The surface this nanobody covers is a stretch of beta sheet, bordered by loops and a helical region, on a BLUF domain-containing protein from Sphingobacteriaceae. Every structure and binding effect here comes from computation, not measurement.

Target: MYFLIYTSYAKSTNEQMLSVLLVQAREKNKACGITGMLLYVRGTFIQLIEGEQAQVKSLYKVIQRDERHLAPVVLMEGEIAERFFSNWSMGYKSISAEQLASEESYKCLNSPSEENKHEIIQLFRILLNEHANYLPVENSFR

Starting nanobody: QVQLVESGGGLVQPGRSLRLSCAASGYIPSTWPMAWYRQAPGKQRELVASITSDGKTYYADSVKGRFTISRDNGKNTVYLQMNSLKPEDTAVYYCNVNPWIYWGQGTQVTVSS

Computed backbone of the complex, before any changes:
């Protein structure tokens, strides 16, 4: 199993554009066996995708050409023993910069490395669990 | 940790120019993109321009042809040259380095006759 985390600048984000993006991503991800989570923070995207290595790398090439965002940069990628977001064709959270910064491990995003890979992945799990306390665990993946 | 300081804002007449600077202190990976956003009173913050580490740029349609973003990777500094300023450009301008936590305090630009 393989994962990739990247960041980008959202070109324009209104609810309608985001809704279309999520529907398209979820359909493609189901077809390719991809799961993951998309975070939106102050006009920027941070996304984790996971699945078979060839599928993850192929999807990232499509993502690089998507005109709905700009300047994508891979923060980290690599092999994982198992999926972290297996119930999510594409989870979505809109969070404040303050919410992100309140997590101790957010500083690992400054210097992503093999040594802090698990801390970065755990940050995504914490952010999902924080919102899961107020939202269904299985959301609008249908 | 990382601090971003915007400078170069001010009050100017329409048609004039300003140059904004944003200096970053602390460690920032050289491959991370940098951007300028602006927020006018009562409006949402909008992306104005961005630049990748290898110099690829984006501009919002409202500023294309008038604004130029540039960066000095050696100094961790991003610039916004703003020419032919209009009253609609009045806003607080913020710089950003990578999308999630590094924002400056902003610098006010006011364009009025």

Numbering runs sequentially along each chain, without an antibody scheme. Initially, residues from the binder's framework and all three CDR loops gather around target Tyr9, while CDR3 stretches across the sheet to the helical region. Each step swaps binder residues in the working design, the best so far.

What does changing tyrosine 27 to histidine and alanine 35 to tyrosine do to binding? Within CDR1, Tyr27 has no lasting contact, while Ala35 rests against target Tyr9.

Prediction: It badly impairs binding. No reliable complex emerges, perhaps because a large ring crowds Tyr9.

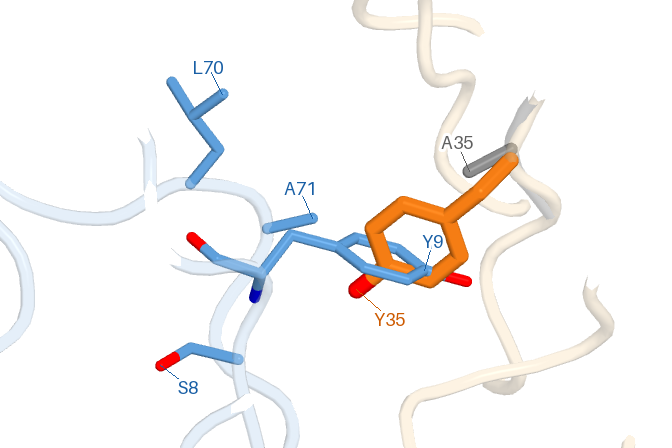
Alanine 35 to tyrosine on the earlier pose, old side chain gray and new orange, with target Ser8, Tyr9, Leu70 and Ala71 in blue. The close-ups each come from a single predicted structure, whose polar contacts are dashed; some don't hold up in repeat predictions, and the text doesn't count them.

Do serine 50 to lysine, tyrosine 58 to histidine and asparagine 96 to tyrosine improve binding? CDR2's Ser50 touches target Tyr9, CDR3's Asn96 hydrogen-bonds to it, and CDR2's Tyr58 meets target Lys11 and Leu70.

Prediction: No, binding is far worse. Placement is uncertain, but longer side chains may disrupt the fit around Tyr9.

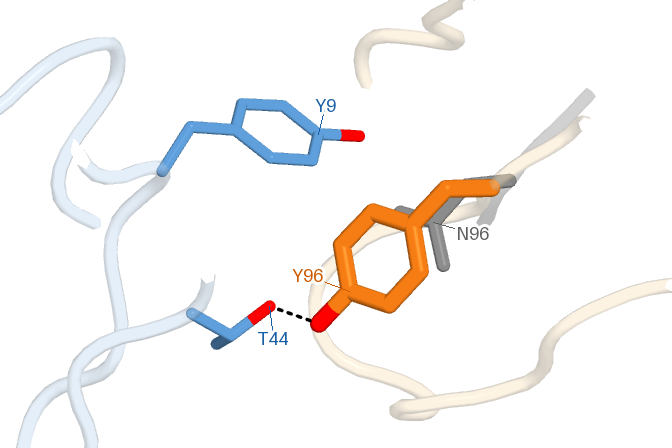
Asparagine 96 to tyrosine, with target Tyr9 and Thr44.

Is binding better or worse with tyrosine 27 to valine and alanine 35 to proline? Only Ala35 has a steady partner, target Tyr9.

Prediction: Far worse, with no dependable arrangement. Proline lacks a backbone hydrogen-bond donor and may distort the binder here.

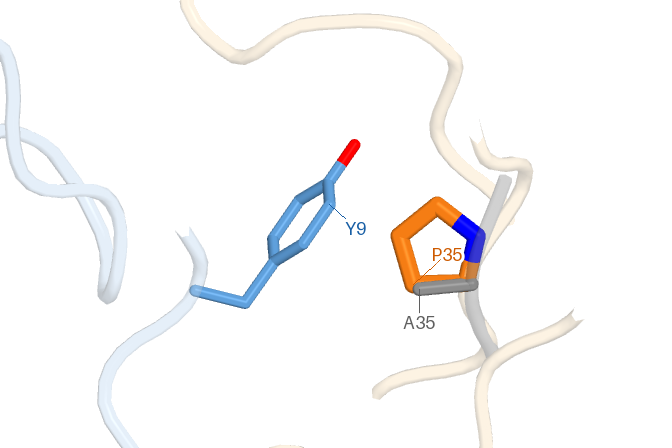
Alanine 35 to proline, with target Tyr9.

Would skipping tyrosine 58 to glutamine and proline 99 to asparagine mean missing a better binder? Tyr58 contacts target Lys11 and Leu70, and CDR3's Pro99 contacts target Thr7 and Thr44.

Prediction: No, binding declines sharply. The complex is unresolved; polar amides may substitute poorly for the rings.

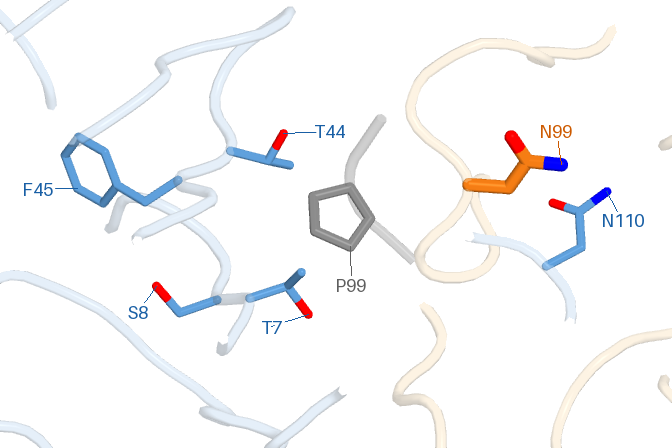
Proline 99 to asparagine on the earlier pose, with target Thr7 and Thr44.

What happens with threonine 31 to tryptophan, methionine 34 to isoleucine and asparagine 98 to phenylalanine? CDR1's Thr31 and Met34 graze target Val73 and Tyr9, respectively. CDR3's Asn98 hydrogen-bonds to target Thr7 and, through its backbone, Tyr9.

Prediction: Binding suffers greatly. Without a trustworthy structure, no single swap can be blamed.

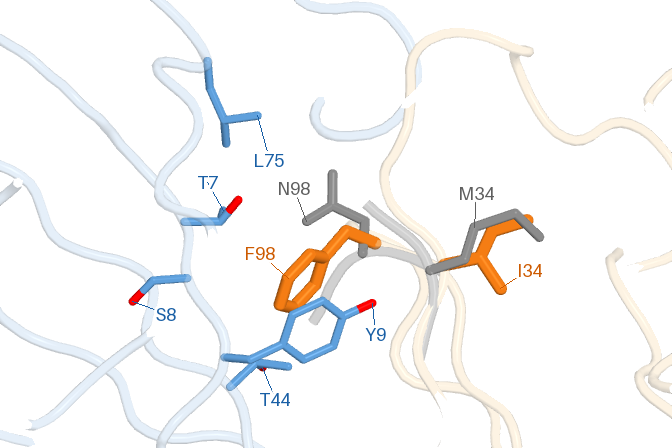
Asparagine 98 to phenylalanine and methionine 34 to isoleucine, with target Thr7 and Tyr9.

Do proline 99 to arginine and isoleucine 101 to leucine help? In CDR3, Pro99 lies against target Thr7 and Thr44, and Ile101 against target Tyr106.

Prediction: No, binding is worse. The geometry is uncertain, though long, charged arginine may fit this uncharged patch poorly.

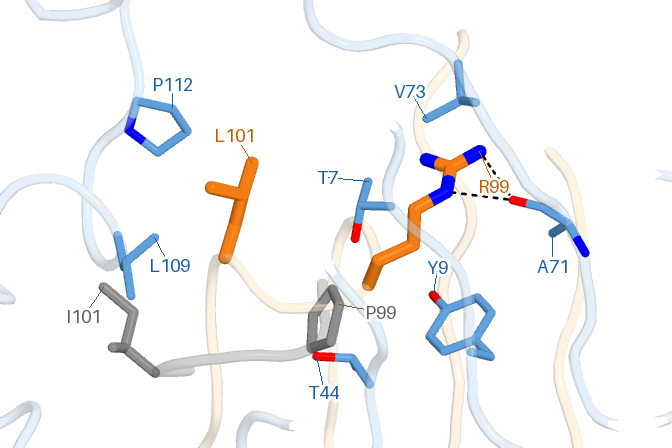
Proline 99 to arginine and isoleucine 101 to leucine, with target Thr7, Thr44 and Leu109.

Do proline 33 to tyrosine and asparagine 98 to leucine strengthen or weaken binding? Both old backbones hydrogen-bond to target Tyr9. CDR1's Pro33 also nestles among target Tyr9, Ala71 and Val73, while Asn98 bonds to target Thr7.

Prediction: They weaken it greatly, leaving no convincing complex. Tyrosine may be too large for proline's niche.

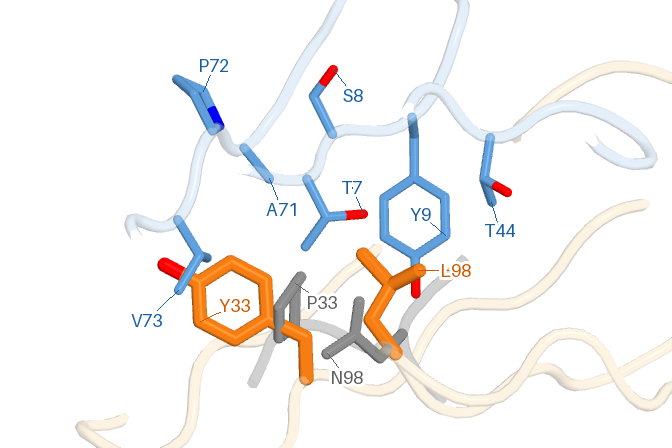
Proline 33 to tyrosine and asparagine 98 to leucine, with target Thr7, Tyr9 and Val73.

Would dropping lysine 56 to serine, proline 99 to leucine and tryptophan 100 to phenylalanine forfeit a gain? CDR2's Lys56 has no regular partner. Pro99 touches target Thr7 and Thr44, and neighboring Trp100 touches target Thr7, Ile46, Leu100 and Leu109.

Prediction: No, binding falls steeply. Placement is unreliable, but the CDR3 swaps seem likelier causes because they alter existing contacts.

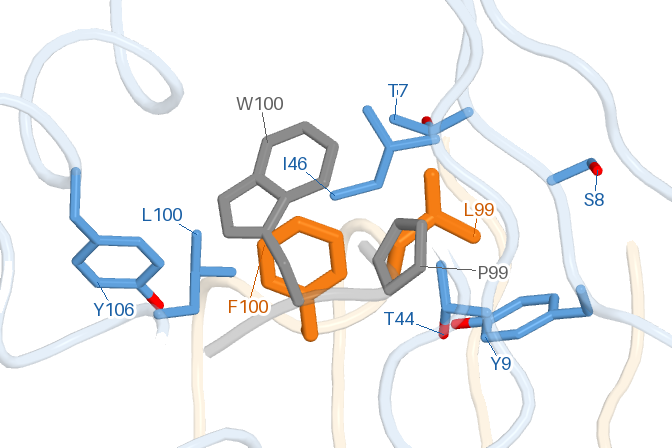
Tryptophan 100 to phenylalanine and proline 99 to leucine, with target Thr7, Thr44 and Ile46.

How do alanine 35 to lysine and threonine 52 to leucine affect binding? Ala35 adjoins target Tyr9, and CDR2's Thr52 adjoins target Ala71.

Prediction: They severely impair it. No clear arrangement emerges; lysine may force bulk and charge into a tight space.

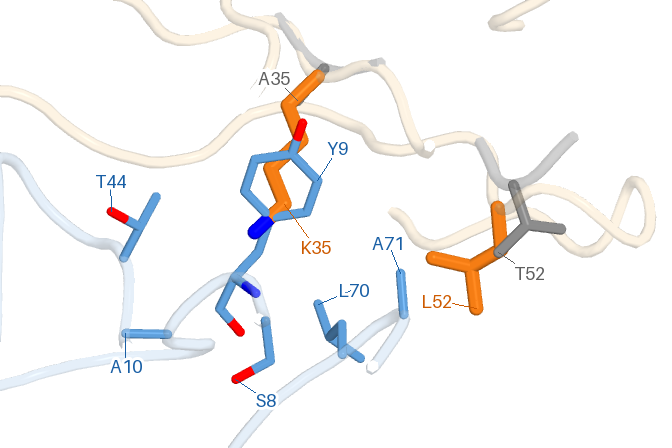
Alanine 35 to lysine and threonine 52 to leucine on the earlier pose, with target Tyr9 and Ala71.

Does binding rise with tyrosine 58 to asparagine and asparagine 98 to aspartate? Tyr58 leans on target Lys11 and Leu70, and Asn98 hydrogen-bonds to target Thr7 and Tyr9.

Prediction: No, it is much worse. The structure is doubtful, but losing a ring and burying a charge could both cost.

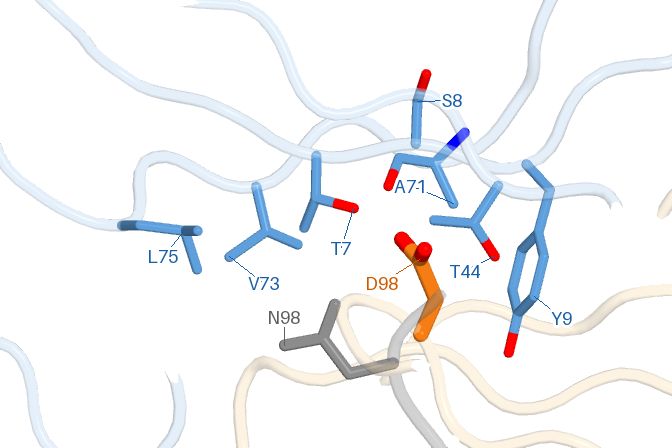
Asparagine 98 to aspartate, with target Thr7 and Tyr9.

Is binding better or worse with proline 99 to glycine and isoleucine 101 to leucine? Pro99 meets target Thr7 and Thr44, and Ile101 meets target Tyr106.

Prediction: Better, and both swaps enter the working design. Gly99 only brushes target Thr7, Tyr9 and Thr44, and Leu101 has no lasting partner, so contacts don't explain the gain. The same leucine lost alongside arginine 99, so glycine is preferred there, perhaps because it lets CDR3 resettle.

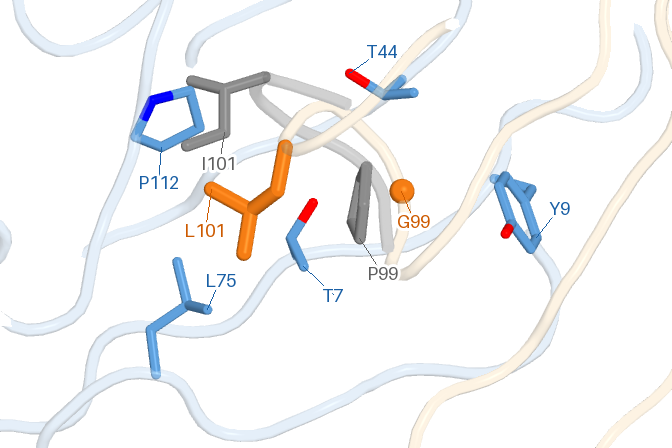
Proline 99 to glycine and isoleucine 101 to leucine, old binder overlaid on the new pose, with target Thr7, Tyr9 and Thr44.

Would omitting glycine 99 to alanine and tryptophan 100 to isoleucine mean missing a better binder? Gly99 skims target Thr7, Tyr9 and Thr44, while Trp100 now contacts target Ile46, Leu109, Pro112 and Ile120.

Prediction: Yes, binding improves, and both are kept. Ala99 fits against target Thr7, Ser8, Tyr9 and Thr44, its backbone hydrogen-bonding to Tyr9. Ile100 meets target Thr7, Val41, Ile46 and Leu100, its backbone bonding to target Tyr106. Binder Asn98 also reaches target Val73. Together, these compact nonpolar residues probably seat the loop more snugly.

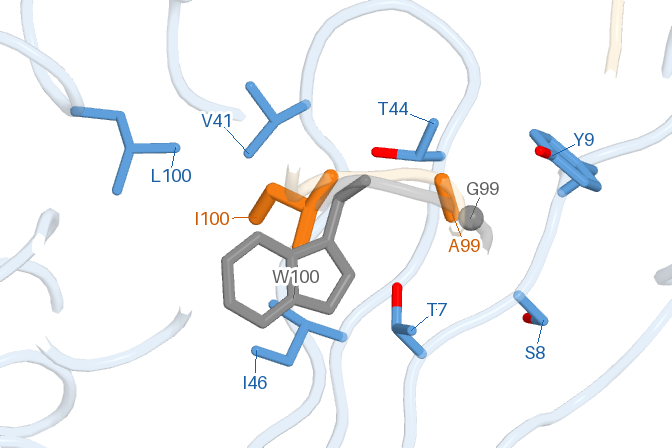
Glycine 99 to alanine and tryptophan 100 to isoleucine, with target Thr7, Tyr9, Thr44 and Ile46.

What do proline 33 to phenylalanine, asparagine 98 to glycine and tyrosine 102 to leucine do? Pro33 and Asn98 both bond to target Tyr9 and touch target Val73, while CDR3's Tyr102 touches target Asn110.

Prediction: They greatly impair binding, with no reliable placement. An aromatic ring may again overfill binder position 33.

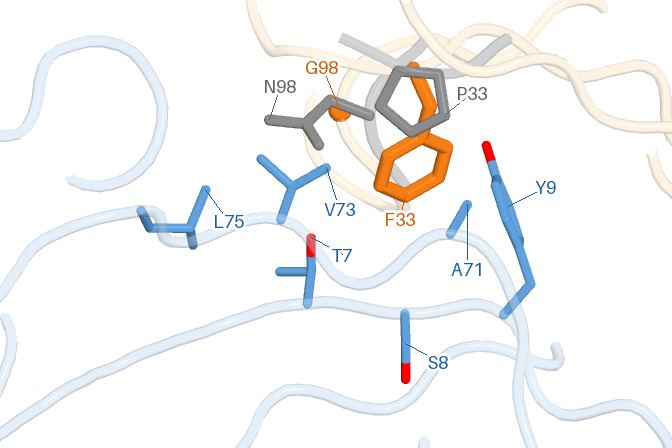
Proline 33 to phenylalanine and asparagine 98 to glycine, with target Tyr9, Ala71 and Val73.

Do proline 29 to asparagine, asparagine 98 to histidine and leucine 101 to phenylalanine improve binding? CDR1's Pro29 lacks steady contacts, Asn98 engages target Tyr9 and Val73, and Leu101 now touches target Leu109.

Prediction: Yes, binding goes up, and all three carry forward. Phe101 reaches target Leu75, Tyr106, Leu109 and Asn110, although binder Tyr102 loses Asn110. His98 keeps Val73 but not the Tyr9 bond, and Asn29 remains unengaged. The phenyl ring plausibly fills a largely hydrophobic corner, though its contribution is not isolated.

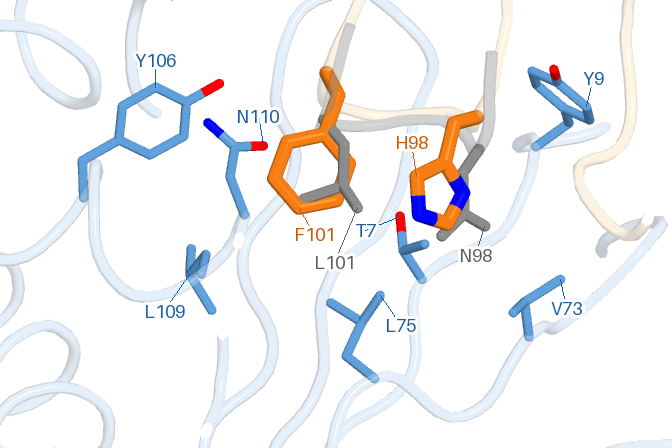
Leucine 101 to phenylalanine and asparagine 98 to histidine, with target Val73, Leu75, Tyr106 and Leu109.

Is binding stronger or weaker with proline 33 to leucine and alanine 99 to threonine? Pro33 contacts target Tyr9, Ala71 and Val73, and Ala99 contacts target Thr7, Ser8, Tyr9 and Thr44.

Prediction: Far weaker. Thr99 retains alanine's contacts and adds a hydrogen bond to Thr7, but Leu33 loses Val73 and the backbone bond to Tyr9. Binder Ser50 and Thr52 also lose contacts, suggesting that added bulk loosens the surrounding fit.

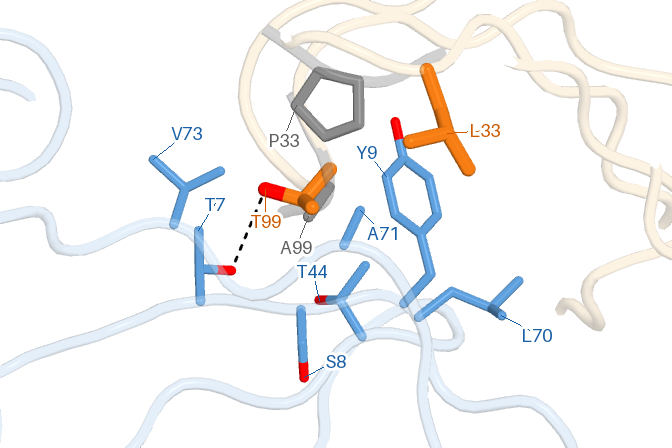
Proline 33 to leucine and alanine 99 to threonine, with target Thr7, Tyr9 and Ala71.

Would discarding tyrosine 58 to histidine and alanine 99 to leucine sacrifice an improvement? Tyr58 touches target Lys11 and Leu70, while Ala99 sits on the sheet by target Tyr9.

Prediction: No, binding drops sharply. His58 keeps only Leu70, and the binder shifts, bringing Leu99 against target Thr7, Ile46, Leu75 and Leu109. Framework Tyr37 loses target Tyr9 and Gly43. Leucine may not fit where alanine sits.

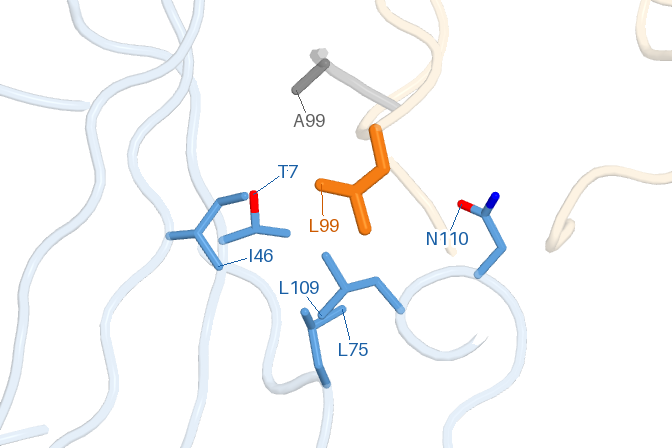
Alanine 99 to leucine, old binder overlaid on the new pose, with target Thr7, Ile46, Leu75 and Leu109.

What follows from valine 97 to methionine, histidine 98 to glycine and alanine 99 to leucine? In CDR3, Val97 grazes target Tyr9, His98 touches target Val73, and Ala99 lies on the sheet, bonding to Tyr9.

Prediction: Binding is impaired. Met97 finds no steady partner and Gly98 merely brushes Tyr9. Leu99 gains Val73 but loses target Thr44 and the backbone bond, again suggesting excess size.

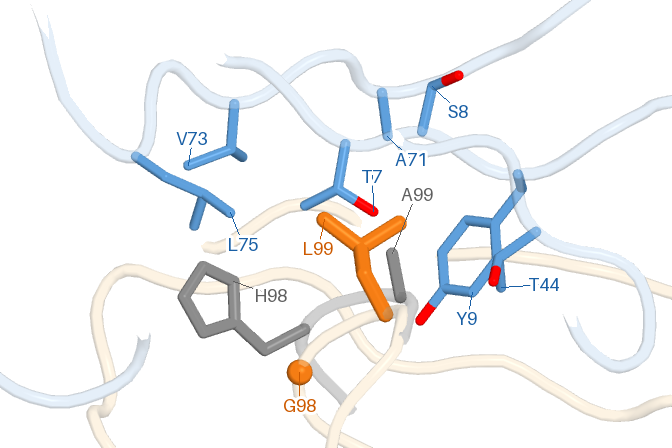
Histidine 98 to glycine and alanine 99 to leucine, with target Tyr9, Thr44 and Val73.

Do serine 50 to glycine, tyrosine 58 to arginine and isoleucine 100 to methionine help? Ser50 touches target Tyr9, Tyr58 touches target Lys11 and Leu70, and Ile100 now touches target Thr7 and Ile46.

Prediction: No, binding is worse. Arg58 hydrogen-bonds to the backbone of target Glu67 and His69, and Met100 meets target Ile46, Leu100 and Tyr106. However, these positions give up Tyr9, Lys11 and Thr7, which may outweigh the gains.

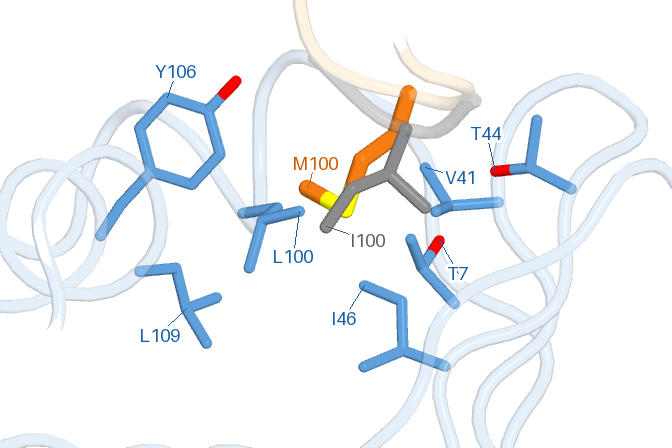
Isoleucine 100 to methionine, with target Thr7, Ile46, Leu100 and Tyr106.

The best design overall combines proline 29 to asparagine, asparagine 98 to histidine, proline 99 to alanine, tryptophan 100 to isoleucine and isoleucine 101 to phenylalanine. It is predicted to bind far better than the start, with a confidently modelled interface.

Final nanobody: QVQLVESGGGLVQPGRSLRLSCAASGYINSTWPMAWYRQAPGKQRELVASITSDGKTYYADSVKGRFTISRDNGKNTVYLQMNSLKPEDTAVYYCNVHAIFYWGQGTQVTVSS

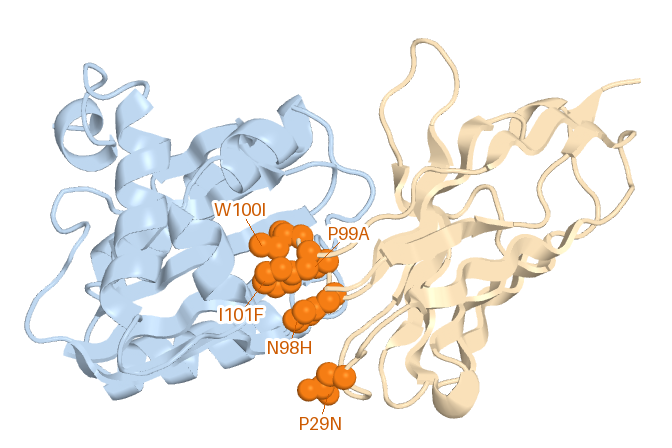
The final complex, target pale blue and binder pale orange, with side chains that differ from the start as orange spheres.

The predictions favor a close fit around target Tyr9, supplied by binder Pro33, Ala35, Tyr37, Ser50 and Asn96, with Thr52 and aromatic Tyr58 against the neighboring target loops. In CDR3, they favor little alanine at 99 against the sheet, branched, nonpolar isoleucine at 100 against target Thr7 and Ile46, and phenylalanine at 101 between target Leu75 and the helical region. Histidine is accommodated at 98, beside target Val73.

Because swaps come in groups, the warnings are inferences. Even so, the predictions favor avoiding larger residues at binder positions 33 and 35, replacements for Tyr58, and anything bigger than alanine at 99, even when the swap offers an extra hydrogen bond.